Side-chain swaps in a minibinder against a flavin reductase family protein

The target was a flavin reductase family protein from Actinomycetes.

Target sequence: MIDTVGPTSATLGHTSGAAVTTTDTDDRSQVVVDRVDAGDLRRMIARIPAPVTIVAAYSEHGPVGFTASSFVNISVDPPLVGFFVAESARSFEHFERVDRVAINVLADHQSELASVFAGKSEDKFAGIELDPTIPTAPVVTEAMGAIVGSVHGRGMVGDHLMVTVQVDSVVRRSHAPLVYQDRTFRVLTDLLS

Starting binder sequence: MSKSKTKWMRIKDYIAYVERQLADSDISEEDREEYQFILDQLLDFQELSGKRAQRIKFPVPLS

Computed backbone of the complex, before any changes:
């Protein structure tokens, strides 16, 4: 989810790799712009609550999928959403080529399922019931819901493939969502309940 | 419901299976609507994906 390094001085570009650096002049009045610290960025991103999804597709070898916390709503008209796949992920090759996906938004009771799809299991879909009325992508019937569509576009952004999806159907259920924050699965609660 | 009734098919076989169900005059109106909904999705997918769709296998719940 996160990476990189921090700071000190920059006059424009004098030092390697930190947010605050020194100059030969010892002038403390100048702000030196440097690269953000990877640890700082990672820690900040970890605090931002994210949805937990399983992005899934059918392949010539059966269903494939992975756990993603990178879901993005893009627009309602045209109906676009997105997700990211790390270039280093085992599933990268699959999601480079698929034409249709289901983005399964996980329910608050599905943290174990999220862990399975984040891992390296060879049979992630074992025992999972799929919605038979949506034949073209794997929709998990126990999820909070699913967004189903065709891949609209792909592009590398940093070390991730950004995948945009034109949505053609949604499934909504009454379950509460699973949330990811502080590297922990969480549930939502109302303010002042 | 039973897993013994699920068969993995390529898209052409899946379409043919659904078309056979729709051709059966004895299916309920509810089942006919469901099969037609499935068929429309399969035909759309086949059109959009072309050659790649031919290699993908789908889990088909057999009646």

Nothing here was measured; all structures and binding outcomes are computed predictions.

The first candidate carried F58E, in the binder's second strand, where Phe58 had rested against the target's Tyr58 and Thr136. It was predicted to bind far less avidly than the starting design and was dropped. No reliable placement on the target emerged. The likely cause was the exchange of an aromatic ring for a charge that is costly to shield from water.

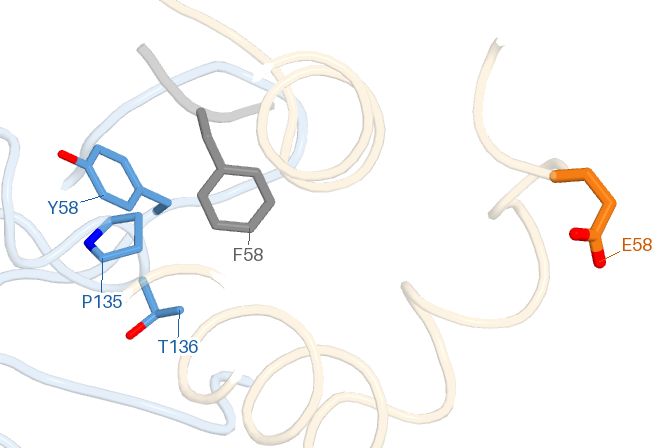
F58E overlaid on the earlier design's pose, with the old side chain gray, the new one orange, and target residues Tyr58, Pro135 and Thr136 blue. In every panel, a dashed line is a polar contact in that particular model; the discussion ignores those that don't recur across predictions.

The next swap, P59I, changed the neighbouring binder residue, a proline that lay against the target's Tyr58. With it present, the predicted hold tightened, and this became the best design so far. Ile59 kept the contact and also reached the target's Pro63 and Leu130, probably filling a nonpolar patch more fully. The binder's Lys57 gained a backbone-to-backbone hydrogen bond with target Ser59, its Trp8 traded target Tyr58 for Gly62, and its Phe58 eased off target Thr136.

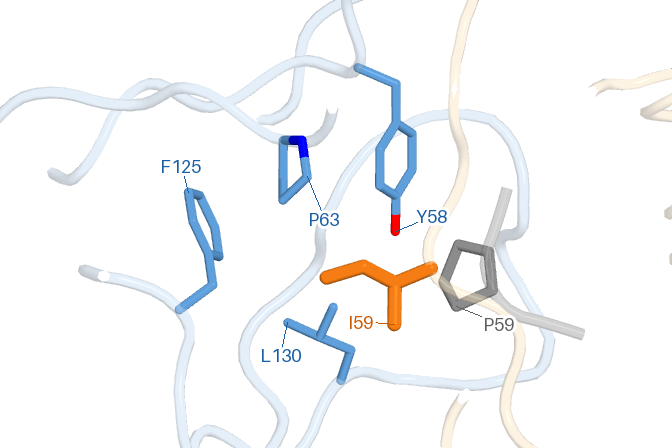
P59I with target residues Tyr58, Pro63, Phe125 and Leu130.

E34L and I38V came together in the binder's second helix. Glu34 had touched the target's Thr133, and Ile38 both Thr133 and Pro135. The modelled binder bound more tightly, so both swaps were carried forward with P59I. Leu34 still met Thr133, Val38 kept only Pro135, and the binder's Ser49 lost a hydrogen bond to target Asp99. Leucine may have suited the threonine's methyl group better than glutamate did, but neither swap was tested alone, so neither could take the credit.

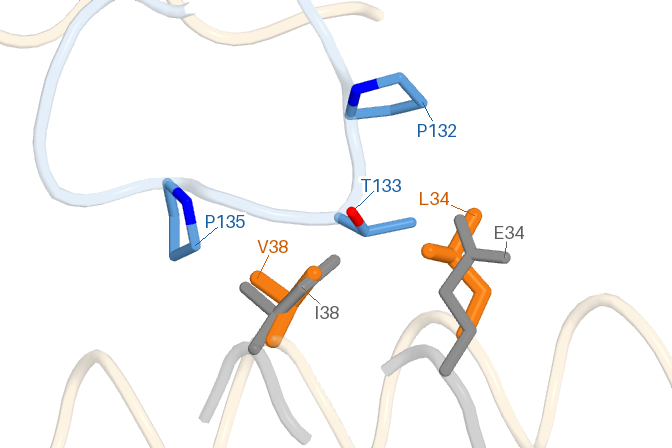
E34L and I38V with target residues Pro132, Thr133 and Pro135.

R55Q altered the binder's third helix. Arg55 only grazed the target's Ser59 and Glu60 at this stage, though it had formed a salt bridge with Glu60 at the start. Predicted recognition deteriorated relative to the best design so far, and the swap was discarded. Gln55 grazed the same residues, and the binder's Lys57 picked up target Gly62. Losing a positive charge near Glu60 may have mattered, since charges attract without close packing.

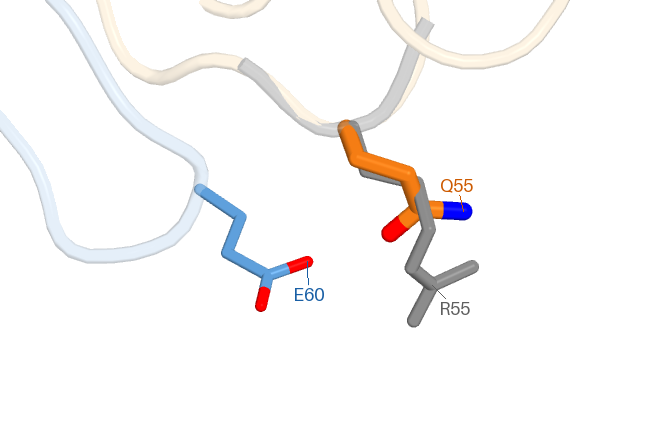
R55Q beside target Glu60.

Another candidate combined Q41I with R55H. In the binder's second helix, Gln41 had hydrogen-bonded to the backbone of target Thr133 and leaned on Pro135, while Arg55 brushed target Ser59 and Glu60. This binder was expected to bind far less avidly than the best design so far and was set aside. It had no dependable bound structure. Isoleucine's side chain cannot make that hydrogen bond and histidine is mostly uncharged, so either swap, or both, could have been responsible.

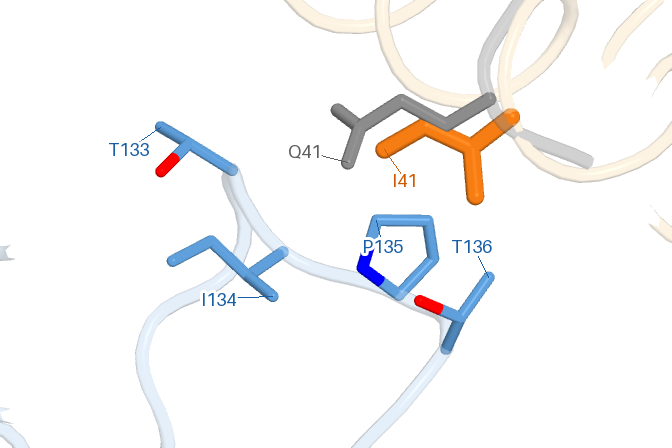
Q41I overlaid on the earlier design's pose, with target residues Thr133, Ile134, Pro135 and Thr136.

Y14V fell in the binder's first helix, where Tyr14 had lain against the target's Pro135. The computed hold loosened greatly, and tyrosine stayed. The complex was too uncertain to read contacts from. Aromatic rings stack well on proline, and valine was probably too short to do the same job.

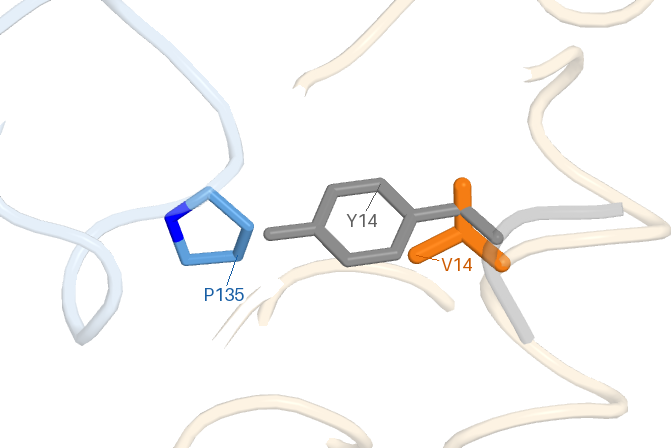
Y14V beside target Pro135.

V38Y revisited the binder's second helix, where Val38 also touched target Pro135. Once tyrosine was in place, the binder was predicted to bind much more loosely, so valine was retained. Tyr38 met the target's Pro132 and Pro135 and hydrogen-bonded to the Pro132 backbone, and the binder's Ser49 regained its bond to target Asp99. However, binder Gln41 switched its hydrogen bond from the target's Thr133 backbone to Arg100, while binder Phe37 and Leu42 came off Thr133 and Pro135, respectively. The large ring seemed to have made its own contacts by displacing its neighbours.

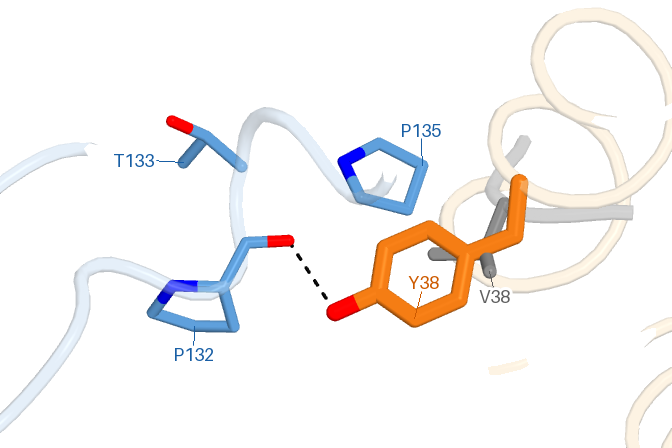
V38Y with target residues Pro132, Thr133 and Pro135.

F58M replaced the binder's Phe58, which in the best design so far again touched both Tyr58 and Thr136 of the target. Modelled recognition declined, and the swap was not kept. Met58 retained only Tyr58, although binder Leu48 reached target Asp99 and Arg100, and binder Ser49 bonded to Asp99. Beside the larger loss with glutamate, this suggested that a flexible nonpolar chain could stand in for the ring only in part.

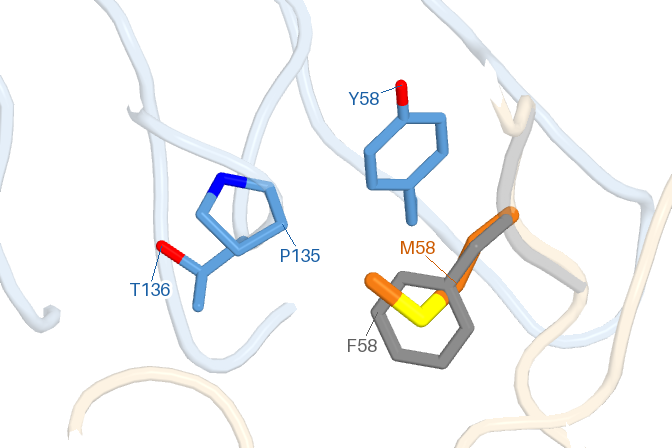
F58M with target residues Tyr58, Pro135 and Thr136.

W8L changed the binder's first strand, where Trp8 had covered the target's Gly62 and Pro63. This candidate was predicted to bind about as avidly as the best design so far, which remained in place. Leu8 merely skimmed Pro63, so the tryptophan's broader contact apparently added little.

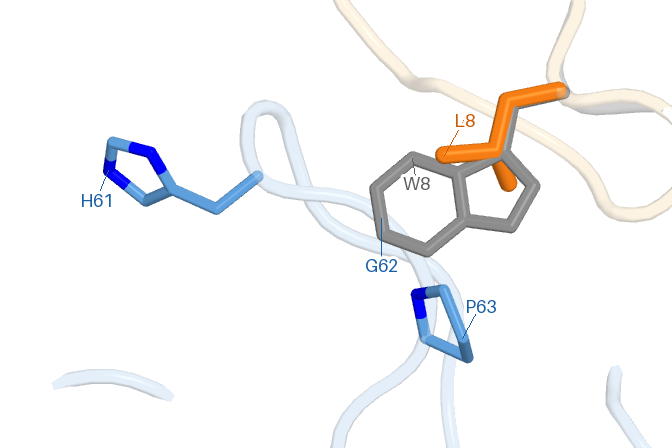
W8L with target residues His61, Gly62 and Pro63.

R55M returned to the binder's Arg55 and its light contact with target Ser59 and Glu60. With methionine there, the predicted hold loosened, and arginine stayed. Met55 touched the same residues just as lightly; elsewhere, binder Ser49 bonded to target Asp99 and binder Pro61 met target Leu130. Polar and nonpolar neutral replacements had now both fallen short, which pointed to charge as arginine's likely contribution.

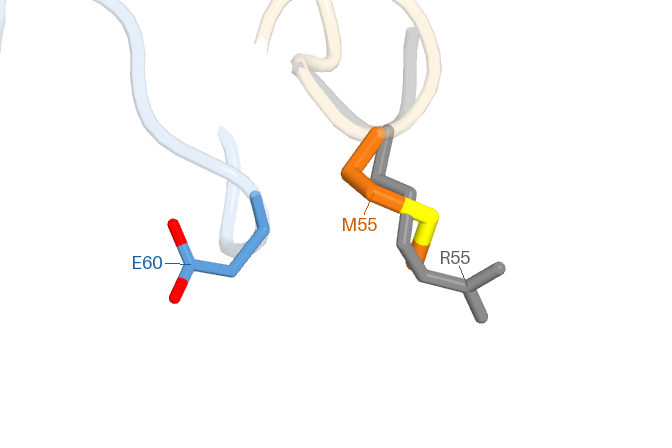
R55M beside target Glu60.

F45E was then paired with R55K. Phe45, in the binder's second helix, had sat against the target's Arg100 and Thr136, and Arg55 lay at the edge of target Ser59 and Glu60. The variant was computed to bind far more loosely and was dropped. No convincing bound arrangement was found. Because lysine preserved the positive charge, the lost ring was the likelier cause, though this candidate could not separate the swaps.

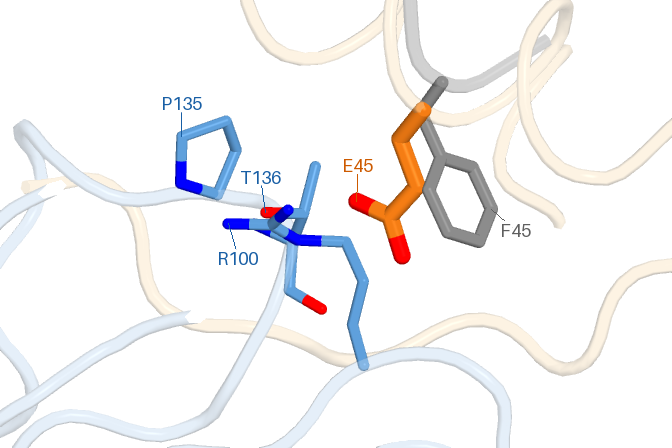
F45E overlaid on the earlier design's pose, with target residues Arg100, Pro135 and Thr136.

S49Y lay farther along the binder's second helix, where Ser49 had no consistent contact with the target in the best design so far. Predicted recognition improved, and the swap was carried forward. Tyr49 rested against the target's Asp99 and hydrogen-bonded to its Ser150. The longer side chain probably spanned a gap that serine could not, and it did so without costing other contacts.

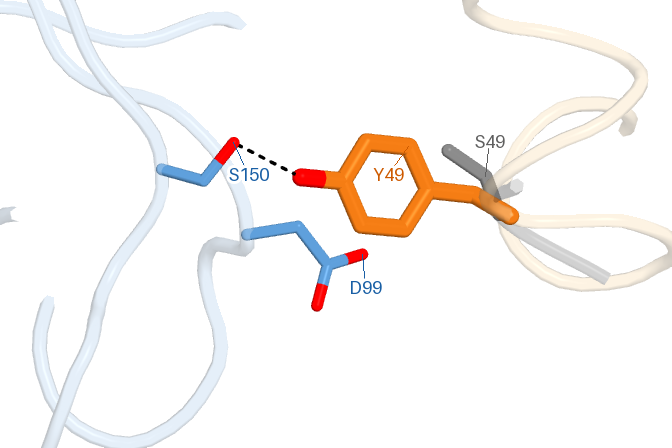
S49Y with target residues Asp99 and Ser150.

L48E changed the adjacent binder residue, Leu48, which only brushed target Ser150. This binder was expected to bind less avidly than the best design so far, and leucine was kept. Glu48 brushed Ser150 too, while the contact with target Gly62 passed from the binder's Trp8 to its Lys57. These contacts did not explain the loss, although repulsion from the target's nearby Asp99 was a possibility.

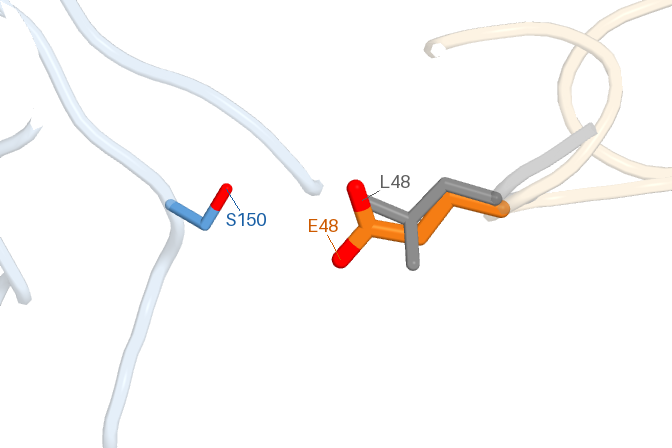
L48E beside target Ser150.

I59V came next, in the binder's second strand, where Ile59 by now nestled among the target's Tyr58, Pro63, Phe125 and Leu130. The modelled hold stayed about the same, and isoleucine remained. Val59 lost Phe125 but kept the rest, suggesting that the advantage over proline did not depend on reaching that ring.

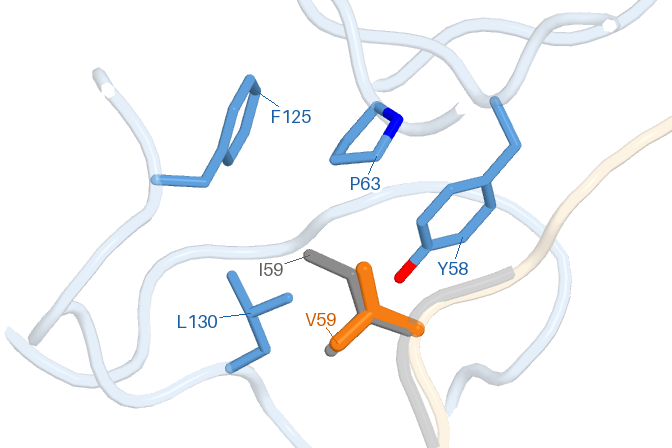
I59V with target residues Tyr58, Pro63, Phe125 and Leu130.

F45L replaced the binder ring that lay on the target's Arg100 and Thr136. The variant was predicted to bind more loosely and was not adopted. Leu45 still touched both residues, but the binder's Phe58 lost its contact with Thr136. The flat ring may have fitted better along the arginine while also helping to position Phe58, roles that glutamate would not have filled either.

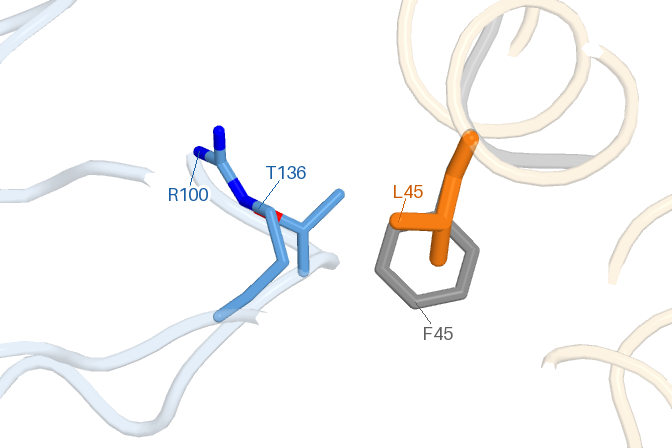
F45L with target residues Arg100 and Thr136.

The best design overall carried E34L, I38V, S49Y and P59I. It was predicted to bind far better than the starting design, and its interface was modelled with confidence.

Final binder sequence: MSKSKTKWMRIKDYIAYVERQLADSDISEEDRELYQFVLDQLLDFQELYGKRAQRIKFIVPLS

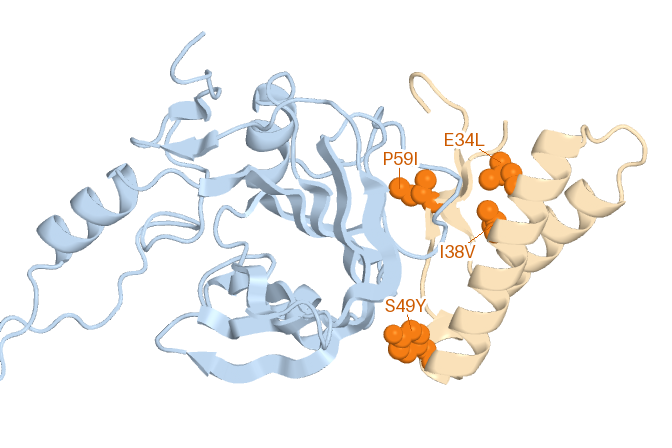
The whole final complex, with the target pale blue, the binder pale orange, and the side chains that differ from the start as orange spheres.

The predictions favored a binder that surrounded the target's loop from Pro132 to Thr136 with mostly nonpolar side chains. Aromatic rings were preferred at binder position 14 against target Pro135, at 45 against target Arg100 and Thr136, and at 58 against target Tyr58 and Thr136. The binder's Leu34, Phe37, a compact Val38 and Leu42 lined the same loop. Its Gln41 bonded to the loop's backbone, though that residue's worth was never isolated.

Around this core, the predictions favored a branched nonpolar residue, isoleucine or valine, at binder position 59 for the target's Tyr58, Pro63 and Leu130. They also favored tyrosine at 49 to reach target Asp99 and Ser150, and arginine at 55 near target Glu60, with which it formed a salt bridge in the final model. The binder's Arg52, Ile56 and Lys57 made contacts but went untested, and position 8 tolerated leucine. The models argued against shrinking the core rings, putting glutamate at 48 or 58, removing the charge at 55, or crowding position 38 with a ring, even one that gained a hydrogen bond.